# Design review: a minibinder against peptidase inhibitor I9

The site on peptidase inhibitor I9 from Candidatus Methanoperedens nitroreducens posed a problem of mixed chemistry. Its strands and loops placed hydrophobic side chains among acids, arginines and exposed backbone groups, so a binder had to cover greasy surface without stranding polar atoms away from water. The structures and binding effects described here were all computed, and none was measured.

Target sequence: MSKITEELSKKIEEAERIDPNQKIPVIVTFDPDLDISAIERAGLHIRNKFPEINAVSGTVTASAAKRISEIKGVKIIEYDSRVYAL

Starting binder, 92 residues: NKEEKKNEKLSKKIFKEFKKFVKKNPKKIKKELKKLKPGATTTSYLVTLSVNFGGEFTDILSKAKKLDPDFHSDLLNAFVVYLKQKFGLYSQ

Structure prediction before any mutation:
């Protein structure tokens, strides 16, 4: 299974075509021993941390998403869809 | 900044409440979530929980509405990430 989910892959392809500097909202899940600063240095601007599930949310460019996916210890990168509670 | 820290603190508190909710009824929650089609949206997960577990879950959602929109959205998606991890639902 690719670390980048299908929905996020589509958003990356769209961003590369239209605006490579566009920020894409993502959630990154990682191994418990991975230092979050490695993900930040690769280009994630962290908005929220969820230590209980070893995840961080924030924004990335298309190129940053690809760099993050190559980090040993990153498990999944998902699109952080816009959601509103009823 | 201070507004970000407020949202982070509240988000963490609500996430702990959500974990406790899931731990009370893990088998029933898993059973209902497995009825969802592969590729189900975050909203589908949340509606399923609201319909089947009522006031306890909807109280958690009500607390989440106090968050700024981006933090609110992050938290709700994180609920679903937690459920997928706990119940092995990523391939569904």

Helix 5 of the binder made most of the contacts, with support from helices 1, 3 and 4. Each mutant was made from the best design so far, called the baseline, and compared with it.

## V81Y/Q85V

This mutant changed two helix 5 residues. Val81 had rested against target Ile27 and Ile53, while Gln85 had touched Ile53 and hydrogen-bonded to its backbone. The way I see the prediction, V81Y/Q85V was a large loss for binding.

The model could not place the mutant reliably, leaving no contacts to interpret. Tyrosine may have been too bulky, and a valine side chain cannot form hydrogen bonds, but neither mutation could be blamed alone.

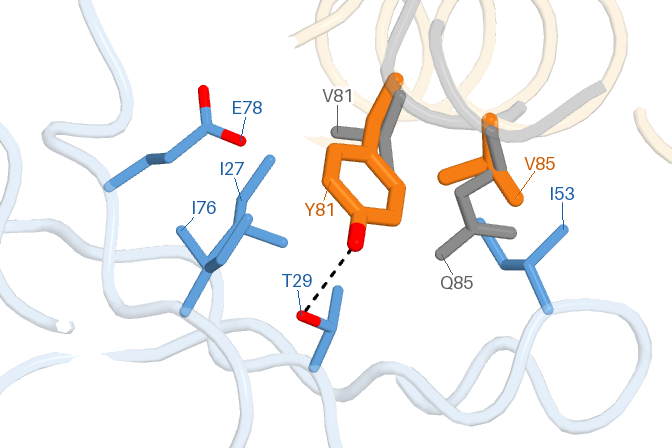
V81Y/Q85V beside target Ile27, Ile53 and Glu78, with old side chains in gray, new ones in orange and target residues in blue. Only one of the repeated predictions is pictured each time, with dashes for its possible hydrogen bonds; the discussion ignores those that don't recur across predictions.

## D74Q

Asp74, in helix 5, had formed a salt bridge with target Arg47 and a hydrogen bond with Ser57. It also touched the target's Asn48 and Phe50 and lay near the like charge of Asp80. In the D74Q variant, predicted recognition of the target was much poorer.

Glutamine merely touched target Asn48 and Ser57. Binder Asp70 took up a salt bridge with Arg47, but this apparently could not replace the charge and hydrogen bond of the shorter aspartate.

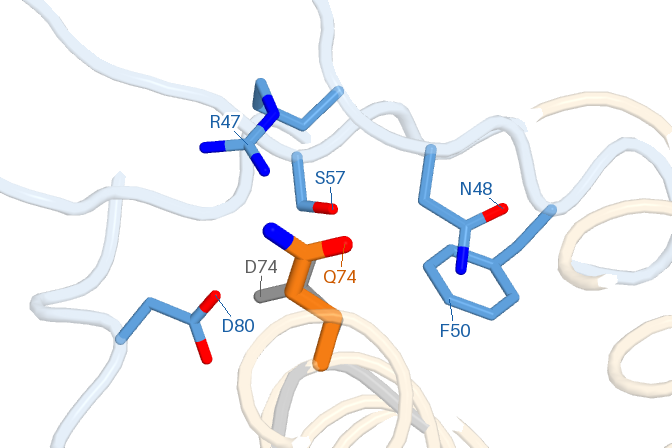
D74Q among target Arg47, Asn48, Phe50, Ser57 and Asp80.

## D74F

Here an aromatic ring replaced the same aspartate, the partner of target Arg47 and Ser57. Under D74F, the modelled affinity moved sharply downward.

Phenylalanine lay against target Asn48, Phe50 and Ser57 with neither the salt bridge nor the hydrogen bond. Nonpolar contact seemed a poor exchange for those polar links.

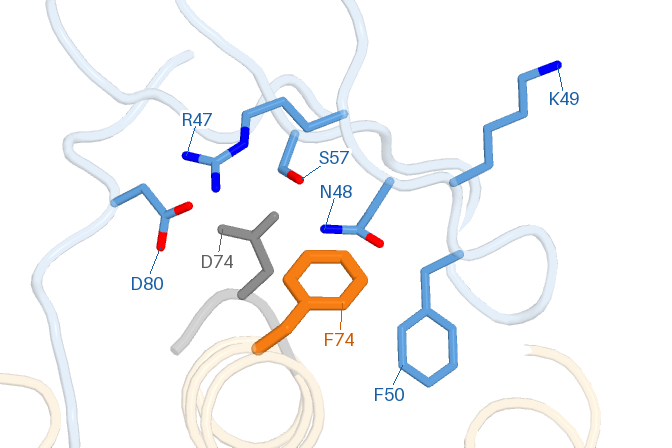
D74F with target Arg47, Asn48, Phe50 and Ser57.

## Q85E

Binder Gln85, which had hydrogen-bonded to the backbone of target Ile53, became an acid of similar shape. Put simply, Q85E was predicted to make the binder stick less tightly.

Glutamate found no lasting partner, and binder Lys65 and His72 lost contact with target Ala85. A glutamine amide can donate a hydrogen bond to a backbone carbonyl, whereas a carboxylate cannot, which plausibly explained the decline.

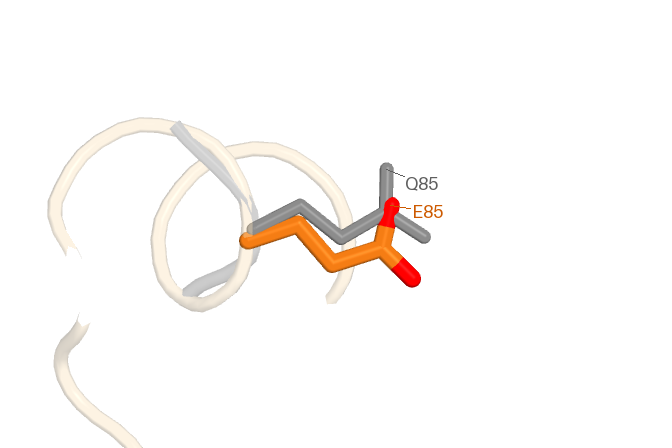
Q85E, with the old binder superimposed on the new pose.

## V22I/D74S

Val22, in helix 1, had no persistent target contact, whereas Asp74 held target Arg47 and Ser57. By the model's reckoning, the V22I/D74S variant was a far weaker binder than the baseline.

Ile22 stayed out of the interface. Ser74 touched target Phe50 and hydrogen-bonded to Ser57 and Asp80, but offered no charge to Arg47. That omission was the likelier cause, given the single mutations at position 74, although an effect of V22I could not be excluded.

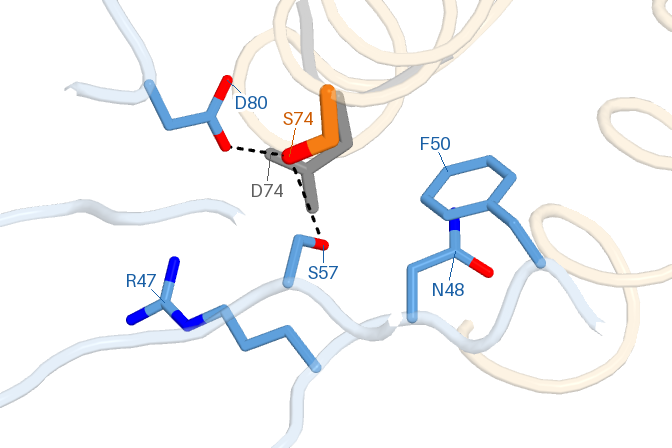
D74S with target Arg47, Phe50, Ser57 and Asp80.

## K65A/A78G

Lys65, in helix 4, had touched target Ala85 and hydrogen-bonded to the backbone of Leu86. Ala78, in helix 5, had sat against target Phe50. Computed scoring placed K65A/A78G below the baseline.

Ala65 no longer engaged the target, and Gly78 only grazed target Ile27 and Ile53. Binder Lys19 gained a salt bridge with target Glu52. Either shortened side chain could have caused the loss, as could glycine's tendency to loosen a helix.

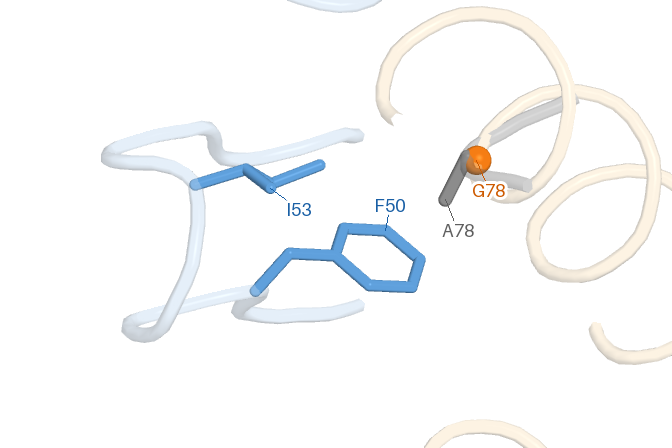
A78G beside target Phe50 and Ile53.

## S73L

Ser73, in helix 5, had hydrogen-bonded to the backbone of target Val83. As I read the model, S73L was a non-event for binding.

Leucine leaned on target Arg82, which also gained a salt bridge from binder Asp74. The serine's hydrogen bond disappeared, along with some packing on target Val83 and Ala85. Gains and losses may have roughly cancelled, and the starting design remained the baseline.

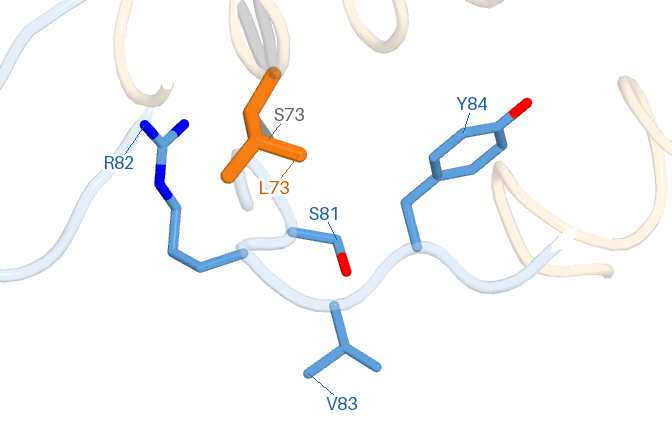
S73L along target Ser81, Arg82, Val83 and Tyr84.

## L46I/D74N

Leu46, in helix 3, had only brushed target Val83. Asp74, the partner of target Arg47, became its neutral counterpart. In the L46I/D74N variant, computed recognition of the target was far poorer.

Ile46 reached target Leu86, while Asn74 touched target Phe50 and hydrogen-bonded to Ser57 and Asp80. Asparagine preserved the shape but not the salt bridge, which again suggested that charge mattered, although this mutant did not separate the two mutations.

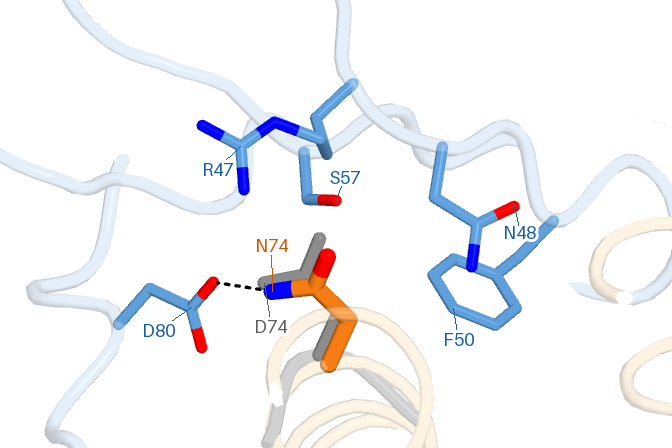
D74N among target Arg47, Phe50, Ser57 and Asp80.

## A78R

The methyl group of binder Ala78, which had met target Phe50, gave way to a long, charged side chain. Under A78R, predicted affinity fell steeply.

The binder adopted a different pose, in which Arg78 had no stable target contact. The original arrangement probably lacked room for arginine or a way to satisfy its charge.

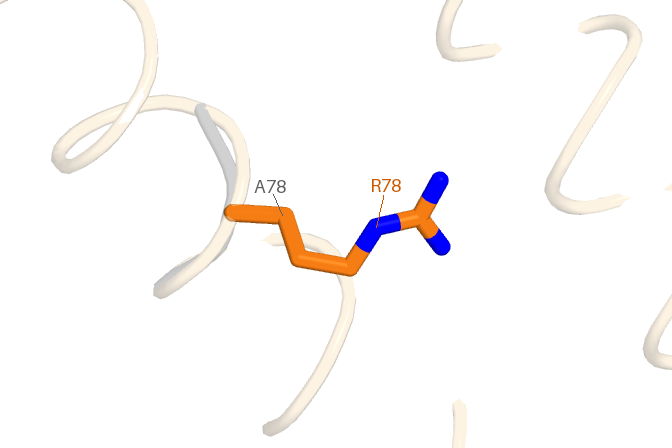
A78R, with the old binder laid over the new pose.

## H72M

His72, early in helix 5, had rested on target Ala85. In plain terms, H72M made the modelled binder stick more tightly, and this mutant became the baseline.

Methionine itself only skimmed target Val83 and Tyr84. Elsewhere, binder Lys12 and Lys19 made new contacts with target Glu52, and binder Lys65 shifted its packing from target Ala85 to Leu86. Other contacts were lost, so the structure gave no clear explanation for the gain.

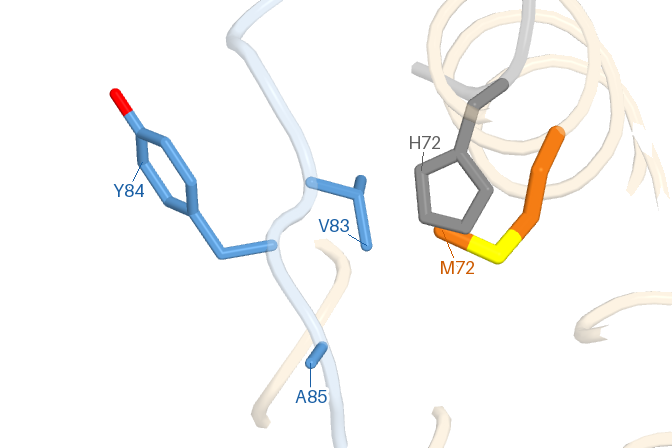
H72M beside target Val83, Tyr84 and Ala85.

## F18Q/M72Q

Phe18, in helix 1, had no sustained target contact, and the new Met72 lay lightly against target Val83 and Tyr84. By the model's reckoning, F18Q/M72Q was a stronger binder than the baseline, and both mutations were carried forward.

Gln72 packed against target Tyr84 and hydrogen-bonded to the backbone of Ala85. Gln18 remained off the interface, although binder Ser11 gained a hydrogen bond to target Asn48. An amide reaching the target's loop backbone was a plausible reason for the improvement, but F18Q may also have contributed.

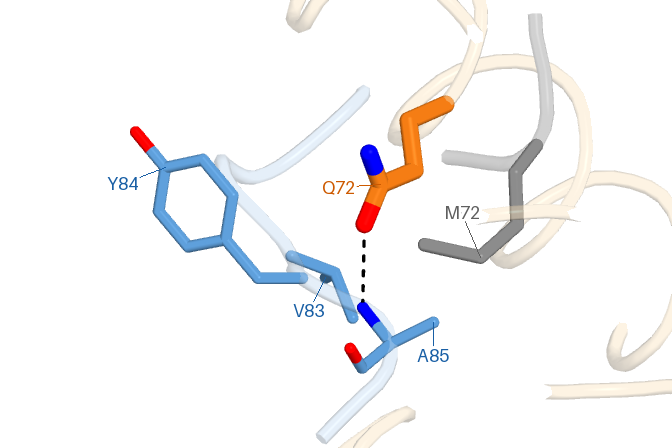
M72Q with target Val83, Tyr84 and Ala85.

## V81E

In this baseline, binder Val81 sat against target Ile53. Scoring of V81E put its predicted binding far below the baseline.

The pose changed, and Glu81 made no lasting contact. Burying a carboxylate against isoleucine would strip away its water without supplying a polar partner, which probably disfavored the earlier pose.

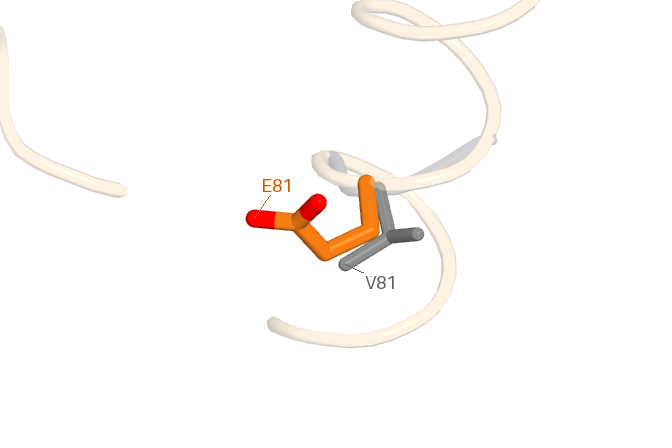
V81E, with the old binder overlaid on the new pose.

## K19R

Lys19, in helix 1, had touched target Glu52 without forming a salt bridge. The way I see it, K19R was a predicted gain for binding, and it joined the baseline.

Arginine kept the contact and added the salt bridge. Binder Phe71 also gained packing on target Asn48, as did binder Asn77 on target Asp80. Since the charge was unchanged, the benefit likely came from the reach and broad hydrogen-bonding edge of the guanidinium group.

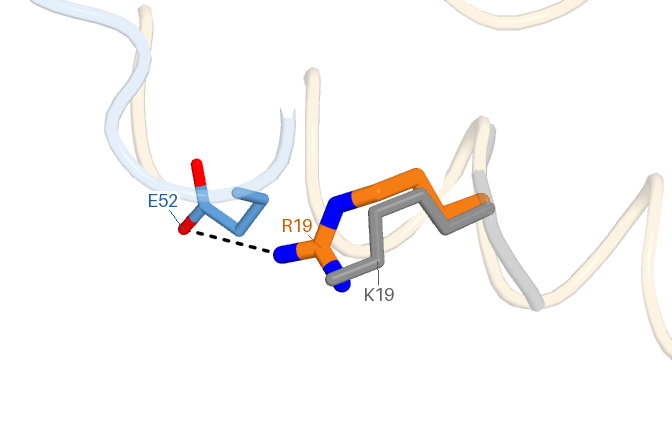
K19R beside target Glu52.

## N77S

Asn77, in helix 5, had packed against target Asp80 and hydrogen-bonded to both Asp80 and Ser81, including the latter's backbone. In the N77S variant, modelled recognition was much poorer.

Serine retained only the hydrogen bond to target Asp80. Binder Ser73 found new contacts but lost its backbone-to-backbone bond with target Val83. Serine was probably too short, with too few bonding groups, to hold both loop residues at once.

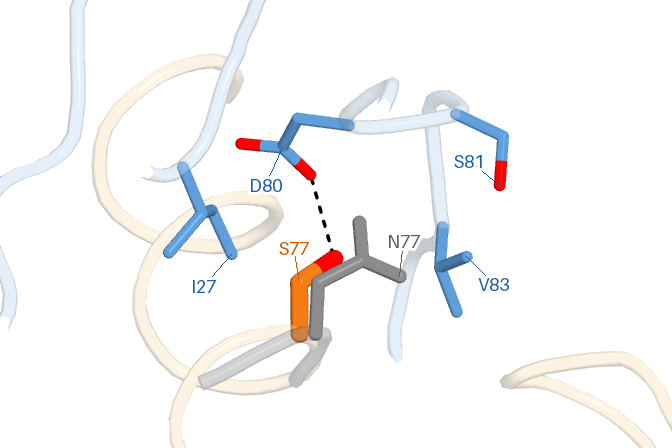
N77S with target Ile27, Asp80, Ser81 and Val83.

## Q72H

This mutation restored the binder's original histidine in place of Gln72, which had engaged target Tyr84 and the backbone of Ala85. Under Q72H, expected affinity moved a long way downward.

Histidine touched target Ala85 without the hydrogen bond or the Tyr84 contact. This single mutation isolated glutamine's advantage over histidine, probably a matter of how its flexible amide met the loop. It did not establish whether F18Q had helped.

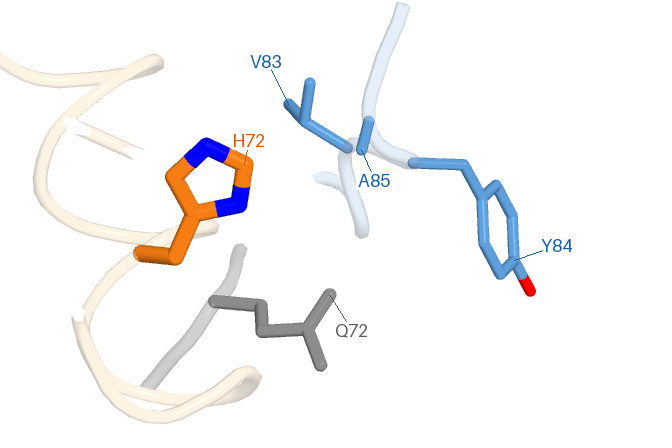
Q72H alongside target Val83, Tyr84 and Ala85.

## L75V

Leu75, in helix 5, had made only glancing contact with target Phe50. Put simply, L75V was predicted to make the binder hold on far less tightly.

Valine's contact was just as light, so direct packing did not explain the result. Among other shifts, binder Ser11 lost its hydrogen bond to target Asn48, and binder Arg19 its salt bridge with target Glu52. The beta-branched valine may have disturbed helix 5 or its alignment with helix 1.

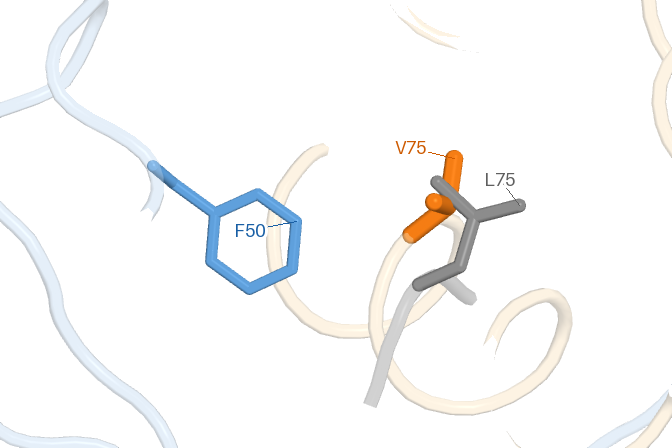
L75V near target Phe50.

## F15M

Phe15, in helix 1, had covered target Phe50, Glu52 and Ile53. The model judged F15M a much weaker binder than the baseline.

Methionine touched only target Glu52, and the polar links from binder Ser11 and Arg19 were again lost. The broad, rigid ring probably both covered the hydrophobic patch and positioned helix 1 for those bonds.

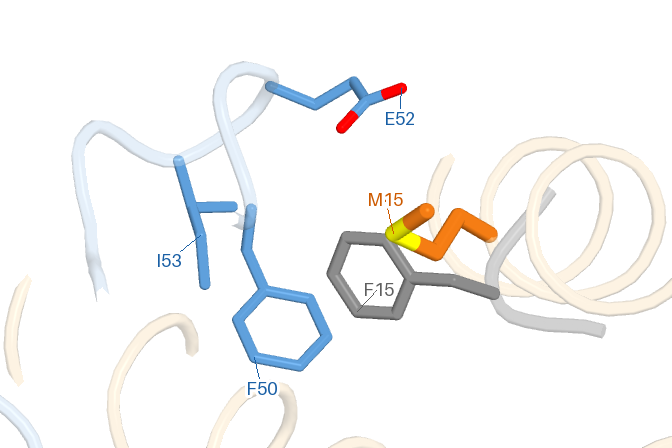
F15M with target Phe50, Glu52 and Ile53.

## The resulting design: F18Q/K19R/H72Q

The best design was the baseline established by K19R. It differed from the start by F18Q/K19R/H72Q, its predicted binding was far better, and its interface was modelled with confidence.

Final sequence: NKEEKKNEKLSKKIFKEQRKFVKKNPKKIKKELKKLKPGATTTSYLVTLSVNFGGEFTDILSKAKKLDPDFQSDLLNAFVVYLKQKFGLYSQ

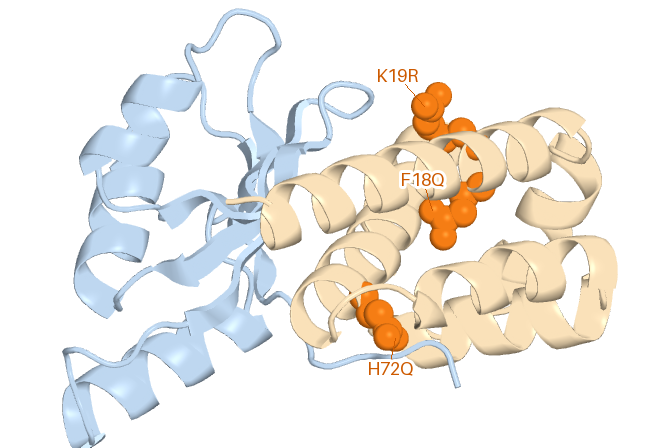
The whole final complex, with the target in pale blue, the binder in pale orange and side chains that differ from the start as orange spheres.

## What this target wants from a binder

The predictions favored precisely placed polar groups along binder helix 5. Asp74 paired with target Arg47 and Ser57, and every mutant that removed its charge fared much worse, despite the nearby target Asp80. Amides suited the target's loops: binder Gln72 at the Ala85 backbone, Asn77 at Asp80 and Ser81, and Gln85 at the Ile53 backbone. Binder position 73 was more forgiving, accepting leucine as well as serine.

Around target Phe50 and Ile53, the predictions favored nonpolar side chains of fitting size: an aromatic ring at binder position 15, a small alanine at 78 and valine at 81. Beside that patch, arginine served better than lysine at binder position 19, facing target Glu52.

They argued against charges at binder positions 78 and 81, an acid at 85, histidine at 72 and serine at 77. They also favored keeping binder Leu75 over valine, even though it hardly met the target.